Shaping a minibinder against a streptococcal exotoxin domain

The surface covered by our binder was a patchwork of loops and short helical stretches on an exotoxin beta-grasp domain-containing protein from Streptococcus pyogenes. Aromatic side chains lay there among charged residues and exposed backbone. Every structure and binding effect here was computed, so however plausible, each remains a prediction.

The target sequence: MWHIYIYGGVTNSESNKYYYSLKGNLFIKDEAQTLTLHDIAISTKTVTLQELDYKIRKFLNEKYHIYEFKGKYNFGKVEFSTKDSKSYVFNLFDVELGRTDYDHIFRKYRNNDTIKMEDFSHFDVYLDY

The starting binder, 63 residues with three helices: MSFDIDLDEIEDPDEIAEILITLVEQGKEKEVEKILEQVENSPKFKVDYLEFMALVRRYKKRR

Co-folded model of the target and the binder:
């Protein structure tokens, strides 16, 4: 069964059946702390970077309220690092209308690059206000 | 422009984005929050909820 990617390369299905613990760091301005995201449910063992970004953003919104209308964070990014030291960066707030048309608001990812979850090393989140 | 939207009749999420940006630029925060709540509860559009929230935050910052 192939996986359905909705806008942003993310599935919204009950087919999520693999659970991973993702380790990372959170930097709020100059303050660092470690994070472990437990029981992150993903539909396959090979995942798009867009799905990882979504899962991290969902966690950040639920726990740190990053997207609340009156929230304090205005800048942020997440960096995903693999065991072979490749990294991928996604901006948490860089959603712009009018670069070319409205479709780009929801298609900010350049491709559907994937990684094997076994190759995932850690993530780094940066938040500022 | 009308701000009475029926999410069941909208096919393109970019239409919702345009409405939200217009309301943010007009300072209509209550209407923005109402639409975001509708999106959060919409089976059709809830997968885009985080993107709509980020969009609103981006354009609110620009004011």
């Amino acid at each position: 069964m192939w996986h359905i990617y909705i806008y942003g390369g993310v599935t919204n299905s009950e087919s999520n059946k693999y659970y991973y613990s993702l380790k990372g760091n959170l930097f709020i301005k100059d303050e660092a702390q470690t994070l472990t995201l437990h029981d992150i449910a993903i539909s396959t063992k090979t995942v798009t970077l867009q799905e990882l970004d979504y899962k991290i953003r969902k966690f950040l919104n639920e726990k740190y309220h990053i997207y609340e209308f009156k929230g304090k964070y205005n800048f942020g990014k997440v960096e995903f690092s693999t065991k072979d030291s490749k990294s991928y960066v996604f901006n948490l707030f860089d959603v712009e209308l009018g670069r070319t048309d409205y479709d780009h608001i929801f298609r900010k990812y350049r491709n559907n690059d994937t990684i094997k979850m076994e190759d995932f090393s850690h993530f780094d989140v940066y938040l500022d206000y | 422009m009308s701000f009475d939207i029926d999410l069941d009749e909208i096919e393109d999420p970019d239409e919702i984005a345009e409405i939200l940006i217009t309301l943010v630029e007009q300072g209509k925060e209550k209407e923005v929050e109402k639409i975001l709540e509708q999106v959060e509860n919409s089976p059709k559009f809830k997968v885009d909820y985080l993107e709509f929230m980020a969009l609103v935050r981006r354009y609110k910052k620009r004011r």

The binder's third helix made most of the contacts, reaching from target Y54 past Y67 and F69 to V95. Its first helix lay against target Y102 and F106, and its second touched target F69. A script chose the swaps, all in the binder, and each mutant was built from and compared with the current lead.

1. For the I21A+K46S+L55I+Y59R mutant, we expected binding to be weaker than the starting design's. Binder L55 had rested on target V95, while the other three positions had made little or no contact. The mutant could not be placed reliably on the target, so the contacts left the loss unexplained.

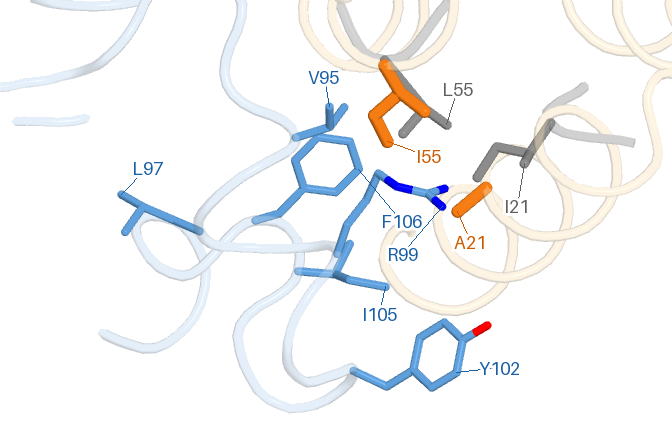
Binder swaps L55I and I21A near target V95, L97 and Y102, with old side chains gray, new ones orange and target residues blue. Each close-up shows one of several predicted models, with close polar atoms joined by dashes; the text counts only contacts that most of the models share.

2. D14V+M53F+Y59L made predicted binding weaker. In the first helix, binder D14 had lain against target Y102 and F106, close to the like charge of target D103, and binder M53 had touched target Y67. Removing that charge might have helped, but no dependable pose emerged to show what any swap did.

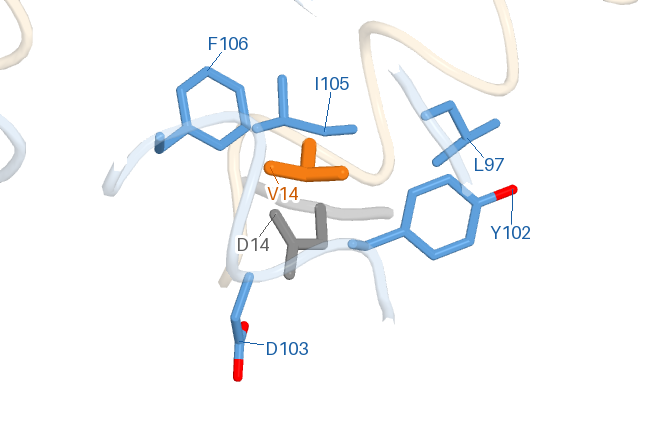
Binder swap D14V, with the mutant laid onto the earlier design's pose, near target Y102, D103 and F106.

3. The A17V+R57E+R58D+Y59F mutant was predicted to bind less strongly. Binder R57 had hydrogen-bonded to the backbone of target I66, E68, G71 and Y73, and binder R58 had formed salt bridges with target D94 and E96. The new pose was uncertain, but acids would plausibly suit neither backbone carbonyls nor other acids.

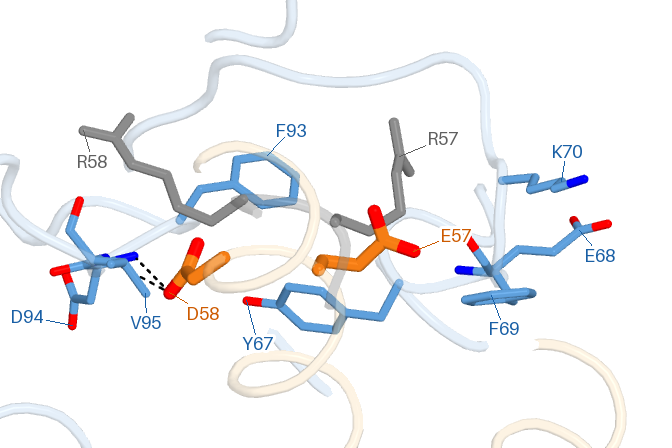
Binder swaps R57E and R58D beside target Y67, E68, F69 and D94.

4. For K46M+L50F+R57K, we expected binding to be far stronger than the current lead's. Binder loop residue 46, which had only grazed target N12, now rested on target Y54. Binder F50 kept the leucine's neighbors, target Y54, R57, K58, N61 and Y67, and its broad ring may have filled that space better. Binder K57 kept the arginine's backbone hydrogen bonds but lost the one to target N74. No swap could be credited alone, and all three were carried forward in the new lead.

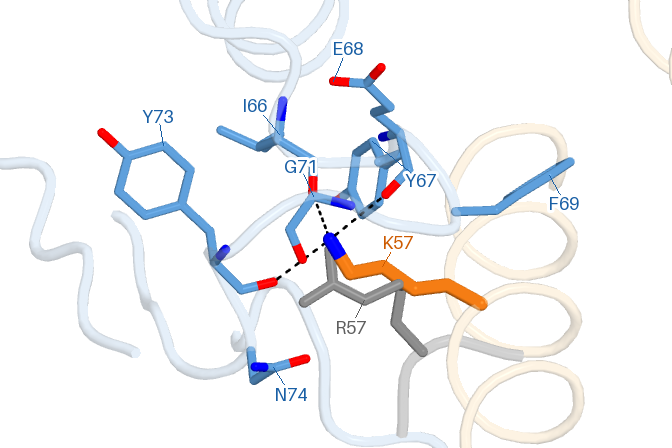
Binder swap R57K among target I66, E68, G71, Y73 and N74.

5. V47Y+F50V+L55Q+K60M made modelled binding far weaker. Binder V47 had touched target V10 and Y109, and binder K60 had touched target F69. With no trustworthy pose, we could only suspect that shrinking binder F50 left a gap, or that glutamine at 55 was too polar for target V95.

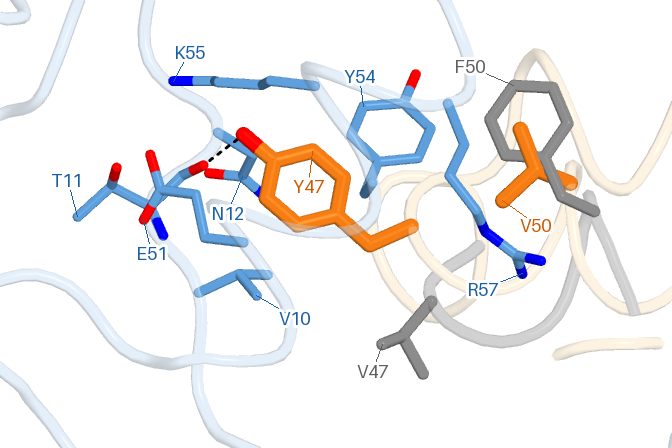
Binder swaps V47Y and F50V near target V10, Y54 and R57.

6. The D14H+L36E+F50L mutant was expected to bind far less strongly, and its position on the target was unresolved. It gave up the ring at binder 50 and put a charge at binder 36, where a leucine of the second helix had met target F69. The starting design had found a pose with L50, so that reversal was unlikely to be the whole story.

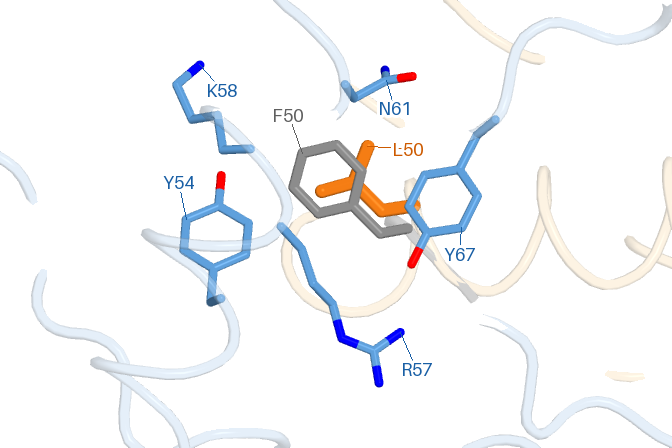
Binder swap F50L among target Y54, R57, K58, N61 and Y67.

7. For D14A+V47G+V56A+K60Y, we expected binding to be stronger than the current lead's. Binder Y60 lay against target F69 and K70, where the lysine had reached only F69. Binder G47 gave up the valine's packing on target V10 and Y109 but made a backbone hydrogen bond to target Q50. Binder A14 and A56 still touched target Y102 and F69, respectively. The added aromatic surface and more flexible loop may have outweighed the lost salt bridge between binder R58 and target E96. This mutant became the lead.

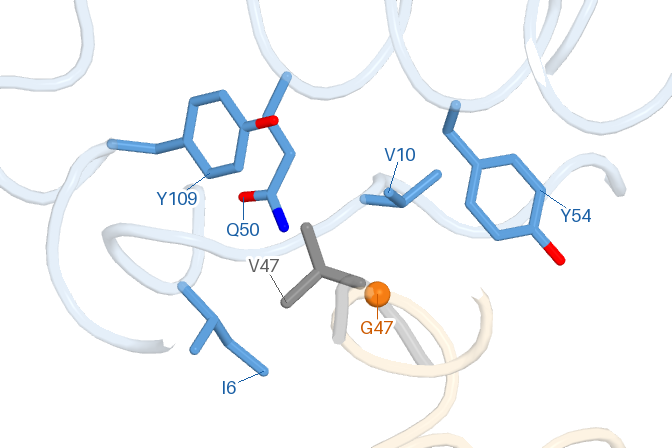
Binder swap V47G near target V10, Q50 and Y109.

8. P13W+Y49F+M53I+K61N made predicted binding weaker. Binder W13 spread across target D103, H104, I105 and F106, where proline had touched only F106. However, binder A14 and A17 both lost target Y102, so the bulky ring may have displaced the first helix. Binder N61 traded a hydrogen bond to the backbone of target G71 for one to target N74, while binder positions 49 and 53 kept their partners.

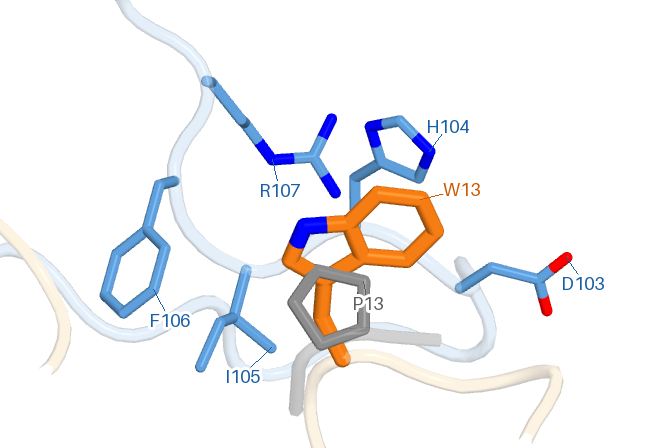
Binder swap P13W beside target D103, H104, I105 and F106.

9. The I21V+V32A+D48F+R58M mutant was predicted to bind more strongly. In the binder's loop, D48 had touched only target F106, whereas F48 lay against target I6, F106 and Y109. Binder M58 exchanged the arginine's hydrogen bond to the backbone of target V95 and its contact with L97 for packing on target F93 and V95. Binder V21 settled onto target Y102, while A32 drew back from target F69. Replacing charges with nonpolar side chains at two hydrophobic patches was a reasonable explanation, though neither was tested alone. All four swaps entered the new lead.

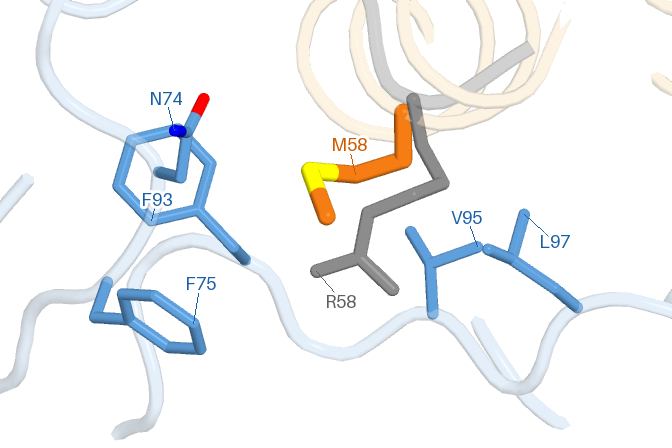
Binder swap R58M near target F93, V95 and L97.

10. For E29F+E51M+L55F, we expected binding to be weaker than the current lead's. Binder E51 had formed a salt bridge with target K108 and a hydrogen bond with target Y109, and methionine could make neither. Binder G47 also lost the backbone hydrogen bond it had by then formed with target Y109. Binder F55 added target Y102 to its contacts and F29 stayed on target F69, but the extra packing apparently did not repay the polar losses.

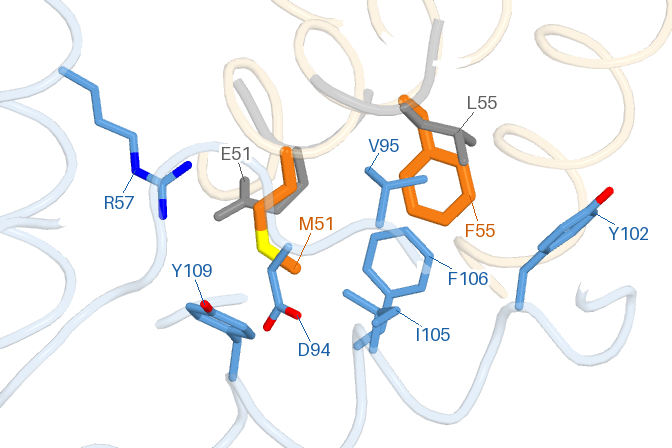
Binder swaps E51M and L55F near target V95, Y102, I105 and Y109.

11. M46P+F50Y+E51P+Y59A made modelled binding weaker. Binder Y50 kept the phenylalanine's partners, and P46 picked up target V10. Binder P51, a poor residue for most helical positions, lost the salt bridge and retained only packing on target Y109. Binder Y59 had come to rest on target V95 and L97, with a hydrogen bond to the backbone of target G98, and alanine lost all of this. Either loss could have accounted for the result.

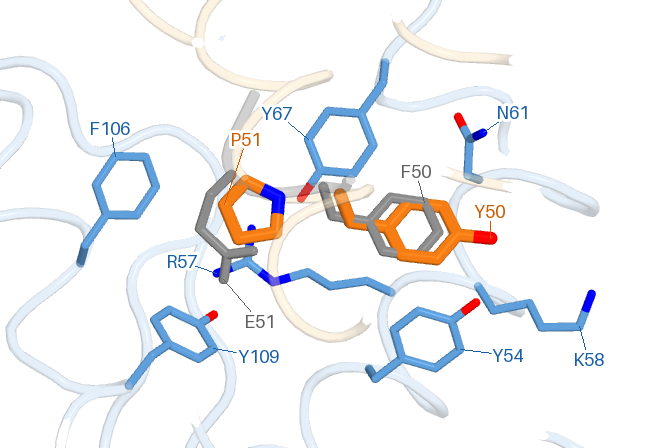
Binder swaps F50Y and E51P near target Y54, Y67 and Y109.

12. The E29N+A32P+F50I+Y60H mutant was expected to bind far less strongly. Binder I50 no longer reached target N61, and binder H60 lost target K70. In the second helix, N29 only brushed target F69, and P32, which may have distorted the helix, made no lasting contact. A new salt bridge from binder E40 to target K58 was evidently too little compensation.

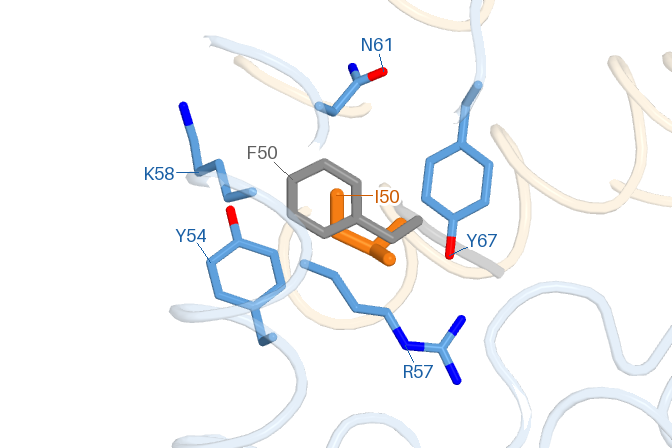
Binder swap F50I among target Y54, R57, K58, N61 and Y67.

13. For V21R+F48Y+F50M+A56V, we expected binding to be far weaker than the current lead's. Binder M50 also fell short of target N61, suggesting that a flexible chain was a poor substitute for a ring. Binder R21 loosened the contact with target Y102, and Y48 exchanged target I6 for G8. Binder V56 stayed on target F69, although its neighbor K57 lost that contact.

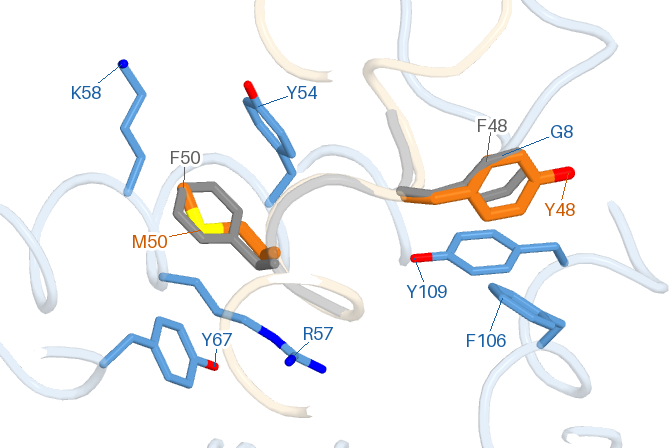
Binder swaps F50M and F48Y near target G8, Y54, Y67, F106 and Y109.

14. E29V+A32E+A54F+K57F made predicted binding far weaker. Binder F57 still lay against target Y67, E68 and F69, but could not donate the lysine's hydrogen bonds to the target backbone, the likeliest cause of the drop. The binder's second helix also lost target F69 at positions 29, 32 and 33. Binder F54 gained target V95 without making up the difference.

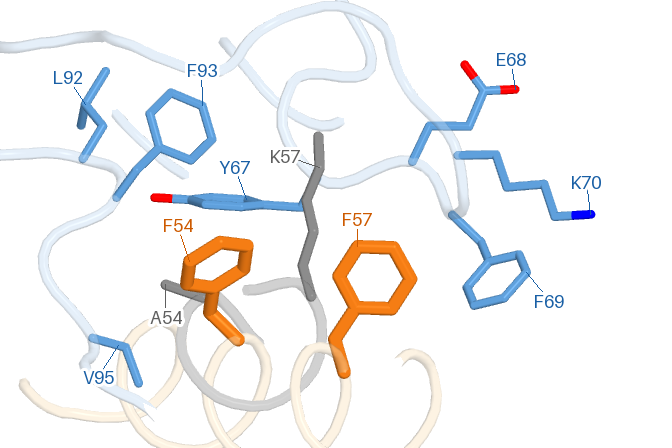
Binder swaps K57F and A54F near target Y67, E68, F69, F93 and V95.

15. The A14I+E29Q+F50Q+Y59F mutant was predicted to bind far less strongly. Binder Q50 kept target Y54 and R57 but lost K58, N61 and Y67, as might happen when a slim polar chain replaces a ring. Binder F59, lacking a hydroxyl, lost the hydrogen bond to target G98 while gaining a contact with Y102. Binder I14 sat more closely on target Y102, D103 and F106, and Q29 stayed on target F69.

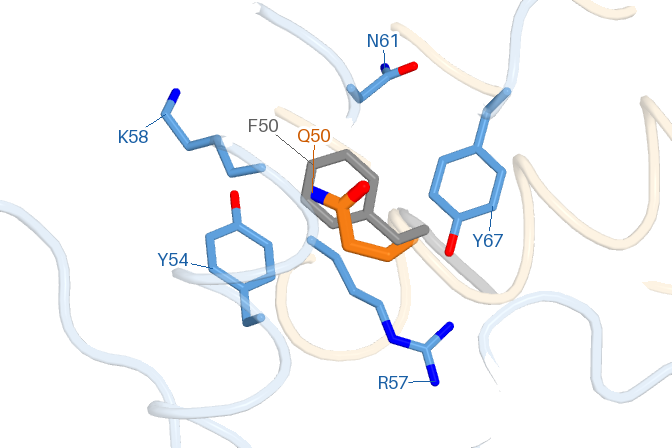
Binder swap F50Q among target Y54, R57, K58, N61 and Y67.

16. For E18D+F48V+E51S+M58S, we expected binding to be weaker than the current lead's. Binder S51 lost its polar links to target K108 and Y109, S58 lost target F93, and V48 exchanged target I6 for Y7. Binder D18 gained a hydrogen bond to target Y102, but the shorter side chains seemed to give up more than they won.

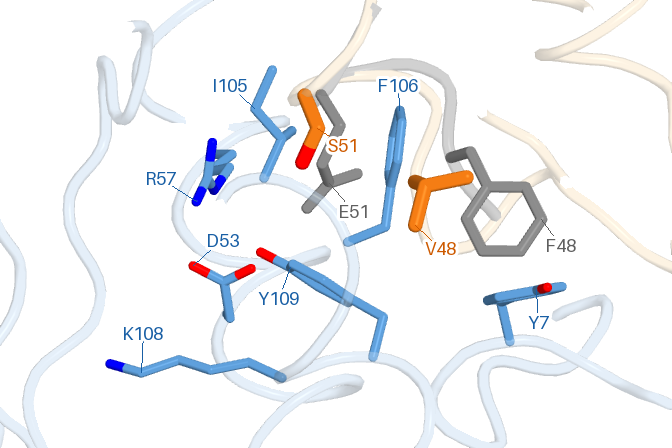
Binder swaps E51S and F48V near target Y7, F106, K108 and Y109.

The best design overall was therefore mutant 9, which carried the swaps of mutants 4, 7 and 9. Its interface was modelled with confidence, and it was predicted to bind far more strongly than the start.

Its sequence: MSFDIDLDEIEDPAEIAEILVTLVEQGKEKEAEKILEQVENSPKFMGFYFEFMALAKMYYKRR

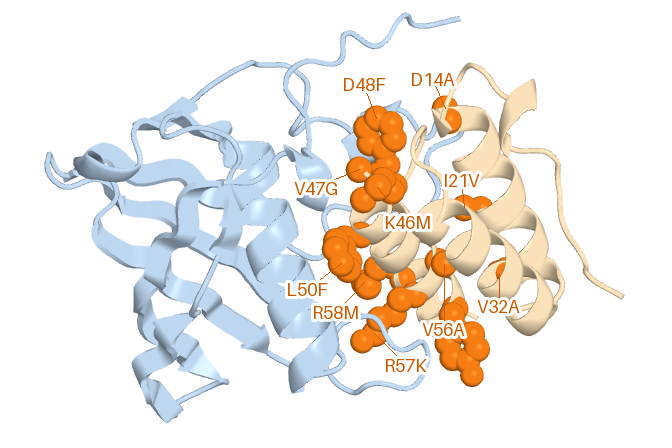
The whole final complex, with the target pale blue, the binder pale orange and side chains that differ from the start shown as orange spheres.

What did this target want? Because swaps came in groups, the answers were inferences. The predictions favored an aromatic ring at binder 50, between target Y54 and Y67, with phenylalanine the best supported. At binder 57 they favored a positive hydrogen-bond donor, lysine in the best design, facing the backbone of target I66, E68, G71 and Y73. At binder 51 they favored glutamate, paired with target K108 and Y109, despite the nearby like charge of target D53.

Around these anchors, the predictions favored nonpolar and aromatic cover: binder F48 on target I6, F106 and Y109, binder L55 and M58 on target V95, binder Y59 by target L97 and G98, and binder Y60 on target F69 and K70. Small residues at binder 14, 47 and 56 accompanied a predicted gain. The predictions argued against nonaromatic residues at binder 50, an acid or a ring at 57, and losing the glutamate at 51, and against adding bulk where the new contacts came at the expense of established ones.